# Reading substitutions in a minibinder for SecB

The starting design is a 64-residue minibinder with no reliably modelled position on its target, the preprotein translocase subunit SecB from Flavobacteriaceae.

Target sequence: MKKSDISIEIFNAKALSFQVNNDNVFEGDLKFENINIALNSEFQIDEKNSAVGVKIDLTVILKENEKDLFGLSSFFEFGVYDLKDVLIKKDKNNILDSKFARKLLNIAIGGSRGMLSVYLSSTQYKGFTLPIANIPDDFFED

Starting design: SELDRYAKLGFKVLGKILILSANPDDLTEEKIWKIVKKRKQLTEEEKKEAYKITVKNLKKIKEN

Predicted structure:
């Protein structure tokens, strides 16, 4: 079985925090051309429970003045059957195989997109949807 | 919580920042650093590494 075909289950998905910067009055729809989106991910492996935790910290930043408009922190716990088959050694640590980590990140971004849309629905940023992102094939290599 | 439990396991697998822009030609190394340095969830060492990786990836995109 290829590493990218390993069985995954979502054990947990939750929002940790949501913040909106209310200092700016913004009218109309946000356009992707007018923003930058910073997304930080942190992976943690629990070999004992065959699980991987993925924390996403997402921030939308207005290009015009470089101010943060809003952000969401979320957490996803994946159960990973045969987890050791997607671990590799790098330096002194075990890390996830790069393609497998990208697969988990894509799932976590998708979940974060849904959470964000709900949180924004009562704000001036109602209707903003996180764009579909193509994560580079070598994003986790190095 | 599950987050606290993972923190006690004593290792991080990957900590990378991804910057999404409709027009990457607008991004400069200075702008990347401004975005990265404001990420309070990262340590100073993590910010430097995230900056270096992001600049490297931007150069690849502009060369193609």
């Amino acid at each position: 079985m290829k590493k990218s075909d390993i069985s995954i289950e979502i054990f947990n998905a939750k929002a940790l925090s949501f913040q909106v910067n209310n200092d700016n009055v913004f009218e109309g729809d946000l356009k992707f051309e007018n923003i930058n989106i910073a997304l930080n991910s942190e992976f943690q492996i629990d070999e004992k429970n065959s699980a991987v935790g993925v924390k996403i910290d997402l921030t939308v930043i207005l290009k015009e003045n470089e101010k943060d408009l809003f952000g969401l922190s979320s957490f996803f716990e994946f159960g990973v059957y045969d987890l050791k088959d997607v671990l590799i050694k790098k330096d002194k640590n075990n890390i996830l195989d790069s393609k497998f980590a990208r697969k988990l990140l894509n799932i976590a971004i998708g979940g974060s997109r849904g959470m964000l849309s709900v949180y924004l629905s009562s704000t001036q940023y109602k209707g903003f949807t996180l764009p579909i992102a193509n994560i580079p094939d070598d994003f986790f290599e190095d | 919580s599950e987050l606290d439990r993972y923190a006690k396991l004593g290792f991080k697998v990957l900590g990378k920042i991804l910057i999404l822009s409709a027009n990457p030609d607008d991004l400069t190394e200075e702008k990347i650093w401004k975005i990265v340095k404001k990420r309070k969830q990262l340590t100073e060492e993590e910010k430097k590494e995230a900056y270096k990786i992001t600049v490297k990836n931007l150069k690849k995109i502009k060369e193609n």

All structures and binding changes here are computed, and none has been checked by measurement. Each candidate is built on the running best and compared with it. Substitutions always refer to the binder.

## 1. Q41T

Binder Q41 lies in a loop, with no dependable contacts in the unsettled starting model. Would Q41T strengthen the predicted grip?

Prediction: No, binding stays roughly where it was. The shorter polar side chain leaves the pose just as uncertain, and the start remains the running best.

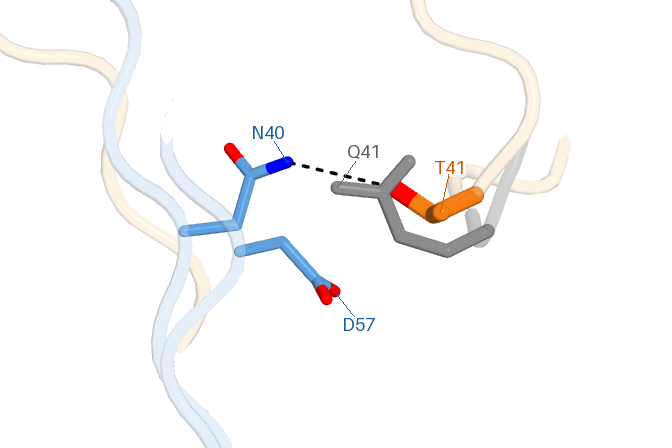
Q41T near target N40 and D57, with the old side chain gray, the new one orange and target residues blue. Throughout, dashed lines are the polar contacts of just the one model drawn; the text follows the consensus of the predictions, so the two can differ.

## 2. L18A

L18 sits in the binder's strand, also without established contacts. Can I order L18A without expecting to lose binding?

Prediction: Yes, binding should hold steady. A18 makes a backbone hydrogen bond with target L39 and touches target F139, but these bring no clear gain, so the substitution is not kept.

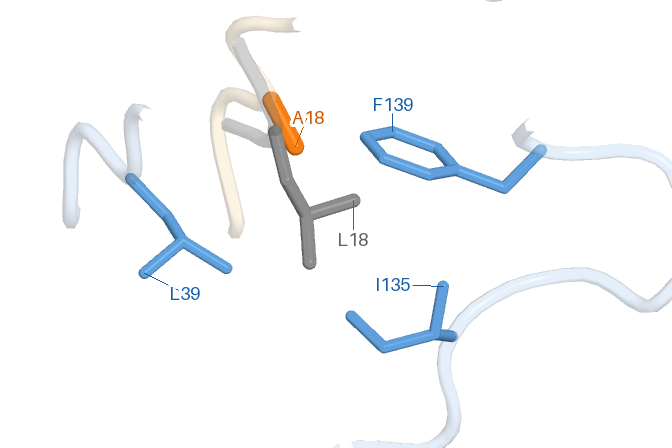
L18A with target L39, I135 and F139.

## 3. K38Y

K38, in the binder's second helix, has no known partner. Does K38Y damage predicted binding?

Prediction: It doesn't; binding is stable. The tyrosine finds no lasting contact with the target, which probably explains why it adds nothing. K38 stays.

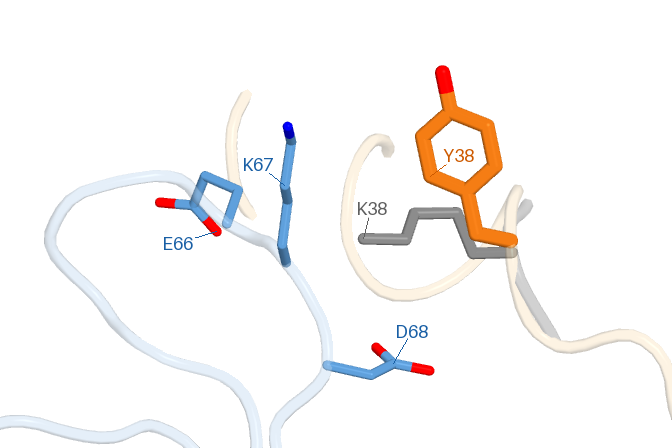
K38Y with target E66, K67 and D68.

## 4. K16F

K16 is a charged residue in the binder's strand, and its contacts are likewise unresolved. Would K16F tighten the modelled grip?

Prediction: Yes, it strengthens binding. F16 forms a backbone hydrogen bond with target S41 and packs against target S41, L105, F139 and F140. An aromatic ring likely suits this mostly hydrophobic patch better than a charge does, anchoring the binder's strand beside the target's. K16F enters the running best.

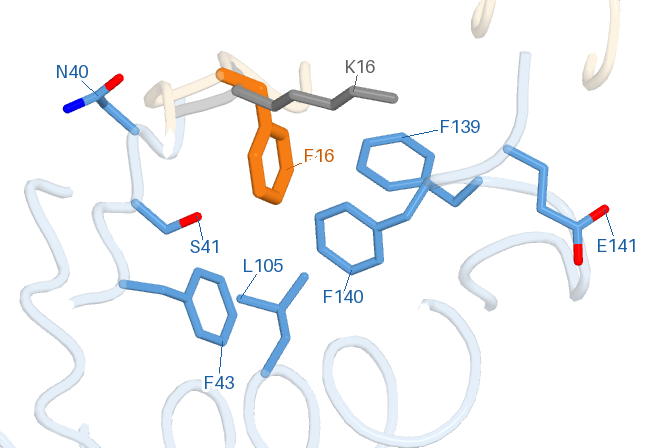
K16F among target S41, L105, F139 and F140.

## 5. N57W

N57, in the binder's third helix, rests against target F139. Can I order N57W and expect to keep binding?

Prediction: Yes, binding should be about the same. W57 keeps that contact and reaches target P136, while binder E2 loses touch with target F75. The extra surface yields no net benefit, and N57 stays.

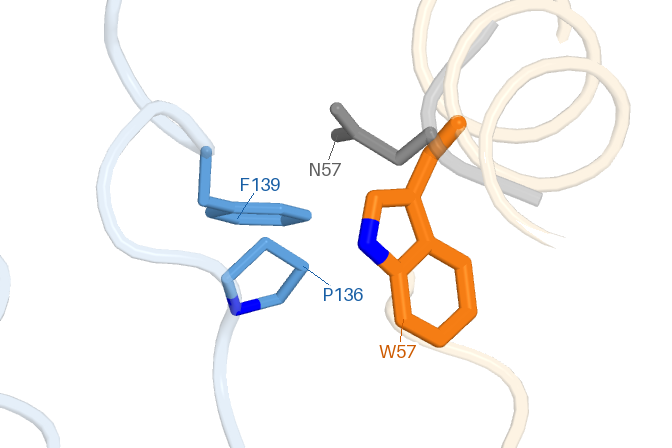
N57W beside target P136 and F139.

## 6. A22K and Q41H

In the binder's loops, A22 lies against target F32 and E33, and Q41 against target D57. Do A22K and Q41H together damage predicted binding?

Prediction: They do; binding suffers. The binder no longer settles into a dependable pose. Lysine may be too long for the alanine's spot, but the effects of the two substitutions cannot be separated. Neither is kept.

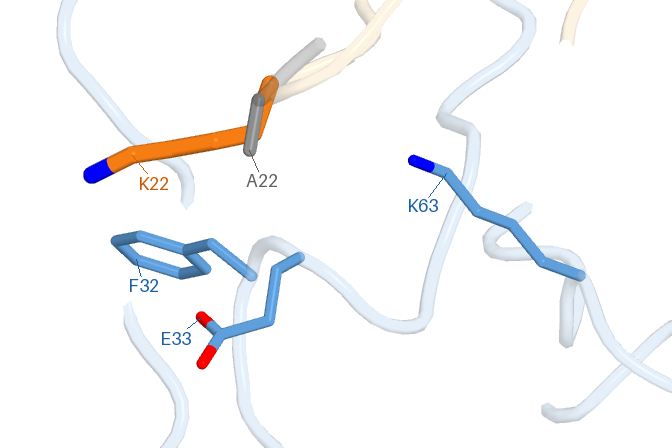
A22K with target F32, E33 and K63.

## 7. I35F

Binder I35, in the second helix, packs against target N36 and I61. Would I35F strengthen the computed grip?

Prediction: No, it weakens the grip, and the pose becomes uncertain. Both side chains are hydrophobic, so shape is the likely problem: a broad, rigid ring may not fit where isoleucine does. The isoleucine stays.

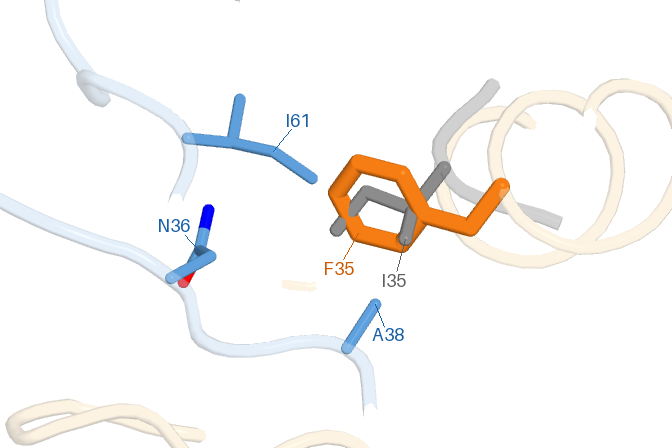
I35F with target N36, A38 and I61.

## 8. L20V

Binder L20 makes a backbone hydrogen bond with target I37 and nestles against target F32, I37 and A133. Can I order L20V without an expected loss of binding?

Prediction: No, binding likely drops. The model cannot place this variant reliably. Valine is one carbon smaller and branches nearer the backbone, so it probably fills the hydrophobic site less well. L20 stays.

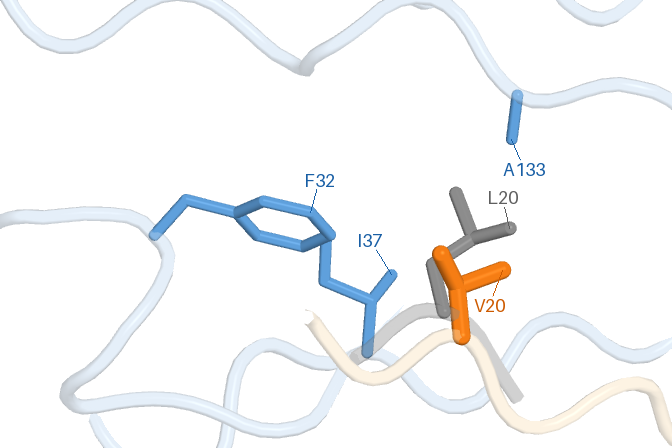
L20V with target F32, I37 and A133.

## 9. E2R and Q41Y

Binder E2 hydrogen-bonds to target N12, forms a salt bridge with target K14 and touches target F75, but it also lies near the like charge of target E77. Binder Q41 touches target D57. Do E2R and Q41Y damage predicted binding?

Prediction: They don't; binding improves. R2 gives up the old partners and forms a salt bridge with target E77, while Y41 lies against target N40 as well as D57. Turning repulsion into attraction could help, as could the ring's wider contact, but neither is tested alone. Both enter the running best.

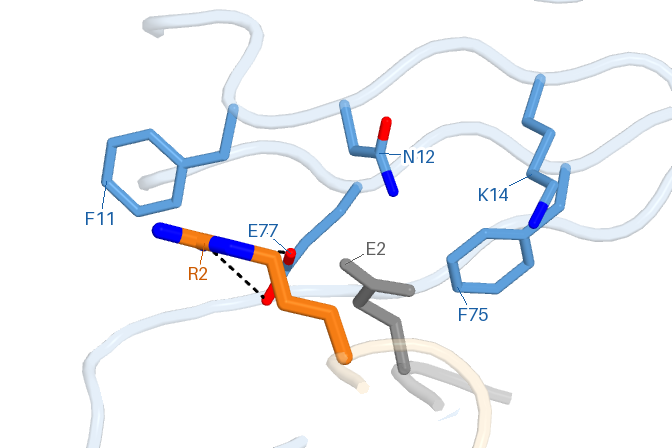
E2R with target N12, K14, F75 and E77.

## 10. L18T

Binder L18 now pairs with target L39 through a backbone hydrogen bond. Would L18T give a stronger predicted grip?

Prediction: Yes, it strengthens binding. T18 keeps the bond and also packs against L39. Binder R2 gains contact with target N12 and binder K12 with target Q44, while binder V13 stops packing on target F43. Threonine is compact, partly polar and comfortable in strands, which may let the paired strands sit better. L18T is carried forward.

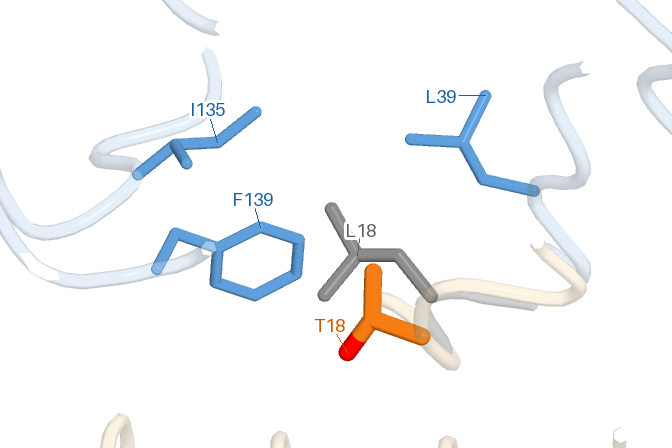
L18T with target L39, I135 and F139.

## 11. F11Y

Binder F11, in the loop before the strand, only grazes target F43, Q44 and I45. Can I order F11Y and expect binding to survive?

Prediction: Yes, binding should hold steady. Y11 touches target N93 and N94 and hydrogen-bonds to the backbone of N94. The new bond may merely replace one with water. The running best is unchanged.

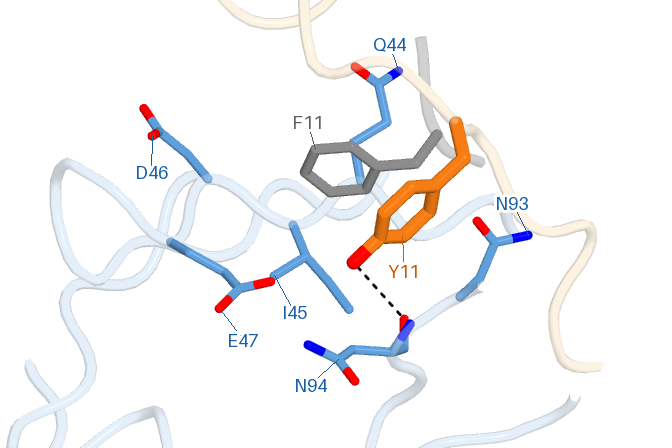
F11Y with target Q44, I45, N93 and N94.

## 12. R5Y

R5, in the binder's first helix, forms salt bridges with target D46 and E77. Does R5Y damage computed binding?

Prediction: It does; binding suffers badly, and no reliable pose remains. Neutral tyrosine cannot make either salt bridge, which suggests that a positive charge between these acids helps position the binder. R5 stays.

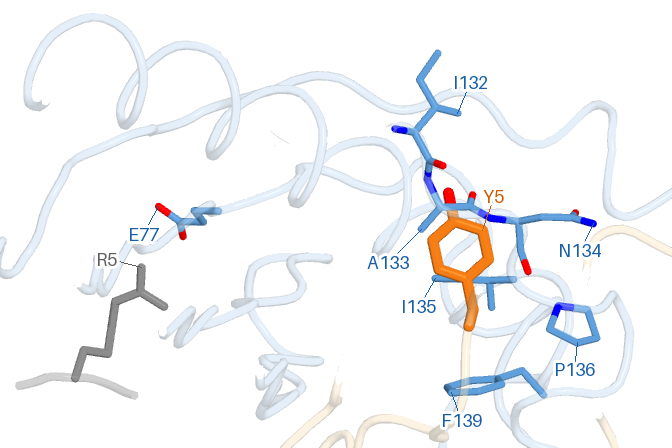
R5Y laid onto the earlier design's pose, with target residues including E77, I135 and F139.

## 13. R5Q and A22P

Binder R5 bridges target D46 and E77, and binder A22 touches target F32 and E33. Would R5Q with A22P strengthen the modelled grip?

Prediction: No, it weakens the grip sharply, leaving the binder's placement uncertain. Glutamine removes the charge, as tyrosine did, and that may be enough. Proline could also distort the loop, so the blame cannot be assigned. Both are discarded.

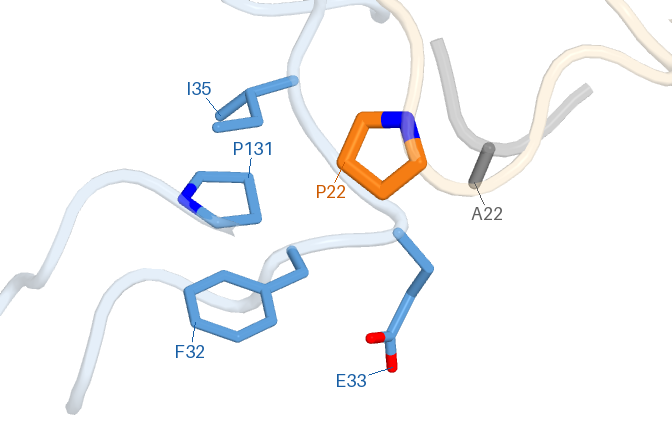
A22P with target F32, E33, I35 and P131.

## 14. T18N

Binder T18 meets target L39 through both backbone bonding and packing. Can I order T18N without expecting weaker binding?

Prediction: No, binding likely drops. N18 keeps the backbone bond but packs on target F139 instead of L39, and binder K12 loses target Q44. Polarity alone seems insufficient, perhaps because asparagine lacks threonine's strand-friendly branching. T18 stays.

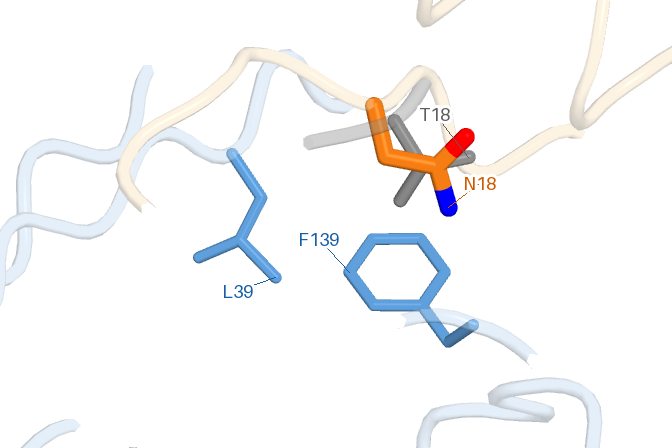
T18N with target L39 and F139.

## 15. T18V

Valine resembles the binder's T18, which lies against target L39, but has a methyl in place of the hydroxyl. Does T18V damage predicted binding?

Prediction: It does, and severely. V18 keeps both L39 contacts and adds target F139, but the strand pairing shifts. Binder G15 loses its backbone bond with target S41, while binder L14 gains one with target F43. Binder V13 picks up target I45 and I95, and binder R2 and K12 lose target N12 and Q44. The hydroxyl may favor the earlier arrangement, though no bond from it to the target is seen. The running best is unchanged.

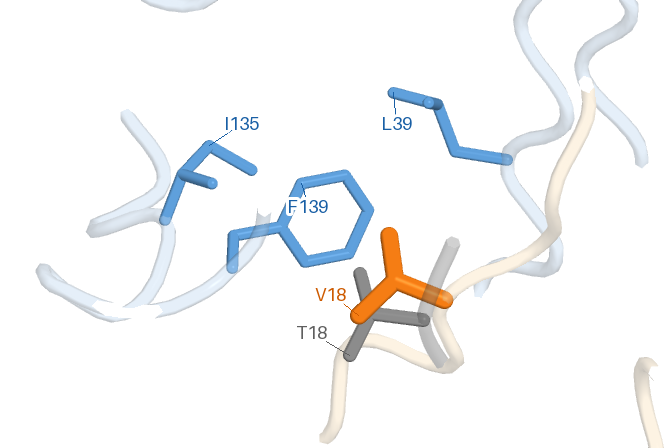
T18V with target L39, I135 and F139.

## 16. T18I

Isoleucine branches like the binder's T18 and offers more hydrophobic surface beside target L39. Would T18I improve the predicted grip?

Prediction: No, it weakens the grip greatly. I18 keeps the backbone bond and packs on target L39 and F139. The bond between binder G15 and target S41 again disappears, along with binder R2's contact with target N12 and binder K60's bond to the backbone of target D138. As with valine, added local packing seems to come at a cost elsewhere. T18 stays.

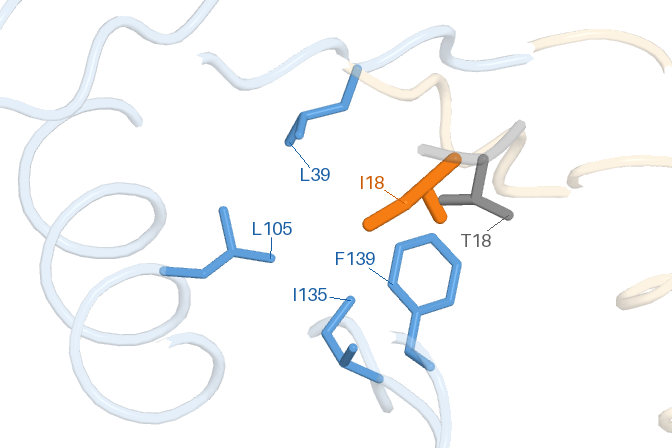
T18I with target L39, L105, I135 and F139.

## 17. F16M

In the model of the running best, binder F16 brushes target L39 and N40. Can I order F16M and expect no loss of binding?

Prediction: No, binding likely drops. M16 hydrogen-bonds through its backbone to target S41 and packs on target F139 and F140. The strand shifts much as it did with T18V: binder V13 and L14 gain contacts, while binder K12, G15 and L20 lose target Q44, S41 and F32, respectively. A flexible side chain may steady the strand less well than a ring. F16 stays.

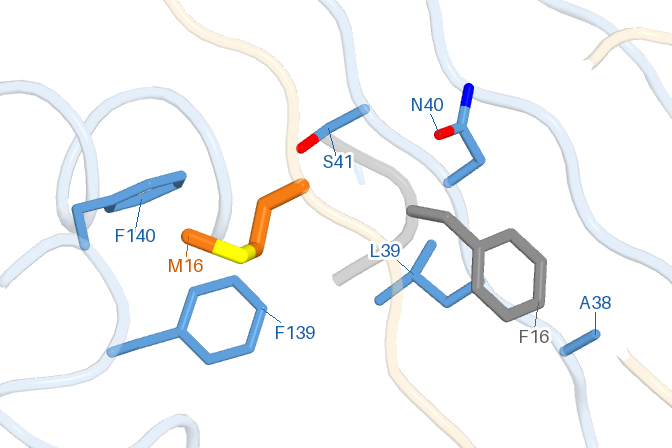
F16M with target L39, N40, S41, F139 and F140.

## 18. L20M and L27Y

Binder L20 packs among target F32, I37 and A133 and pairs with the backbone of I37. Binder L27, in a loop, has only slight contact with target N36. Do L20M and L27Y damage computed binding?

Prediction: They do; binding suffers heavily, and the pose is no longer dependable. The L20V result makes the loss of leucine at position 20 a plausible cause, but L27Y may contribute. Neither is kept.

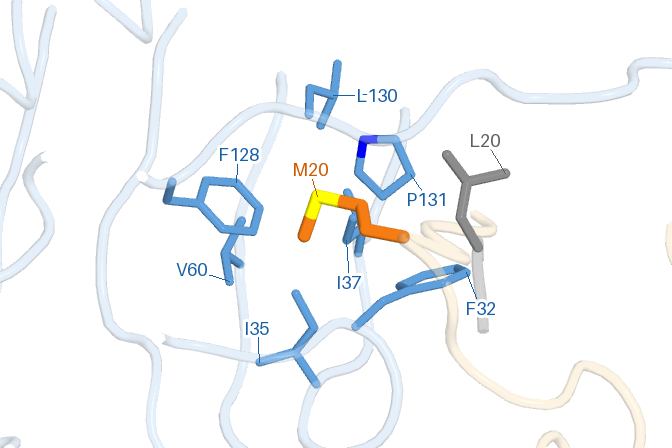
L20M laid onto the earlier design's pose, with target F32, I35, I37 and V60.

## 19. Y41W

Binder Y41 lies against target N40 and D57. Would Y41W strengthen the predicted grip?

Prediction: Yes, it strengthens binding. W41 keeps both contacts, reaches target A38 and hydrogen-bonds to target T59. The larger ring and its NH group probably suit this partly polar strand surface, outweighing the lost packing of binder R2 on target N12 and binder T18 on target L39. Y41W is carried forward.

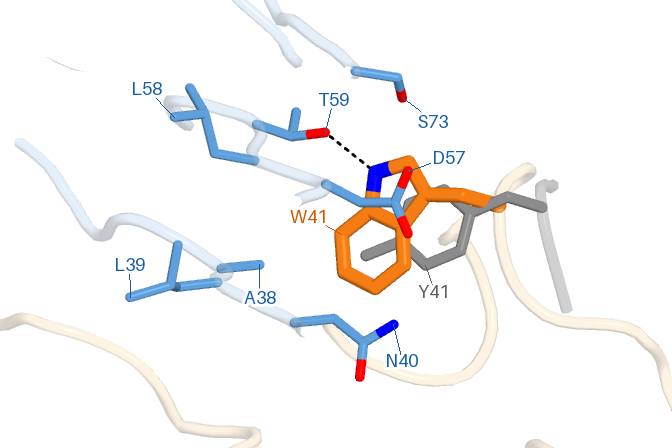
Y41W with target A38, N40, D57 and T59.

## What the target wants from a binder

The best design overall carries E2R, K16F, L18T and Q41W. It is predicted to bind far better than the start, with a confidently modelled interface.

Final design: SRLDRYAKLGFKVLGFITILSANPDDLTEEKIWKIVKKRKWLTEEEKKEAYKITVKNLKKIKEN

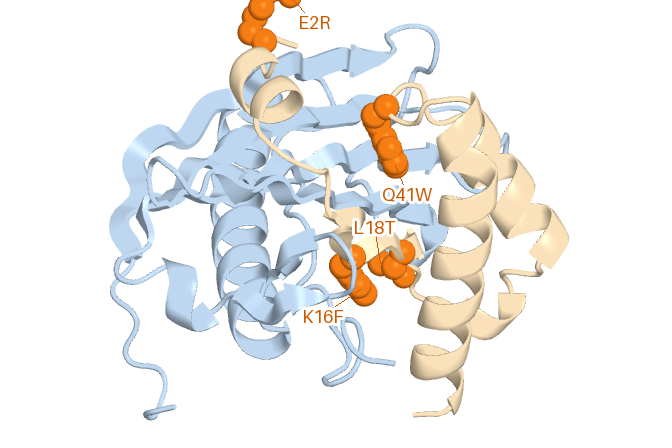
The final complex, with the target pale blue, the binder pale orange and the side chains that differ from the start as orange spheres.

The predictions favor a binder strand that pairs, backbone to backbone, with the target strand running from I37 to F43. Binder V13, G15, F16, T18 and L20 supply those bonds. Position 16 prefers an aromatic ring, which in the final model meets target L105, I135, P136 and F139. Position 18 does best with threonine, which combines branching with a hydroxyl. Position 20 favors leucine against target F32, I37 and A133.

Around the strand, the predictions favor a positive charge at binder position 5, facing target D46 and E77, and a large aromatic hydrogen-bond donor at position 41, near target T59. Isoleucine suits binder position 35, and alanine is the safest choice at 22, although its replacements appear only in pairs. Binder Y6, K34, R39 and K60 add polar contacts with target E77, E66, D68 and D138, respectively, but their individual worth is untested, as is that of R2.

The models argue against removing the charge at binder position 5, shortening 20, putting a ring at 35, using methionine at 16, or replacing threonine at 18 with asparagine, valine or isoleucine. Extra contacts alone are a poor guide: several candidates gain them and still lose predicted binding as the strand pairing shifts.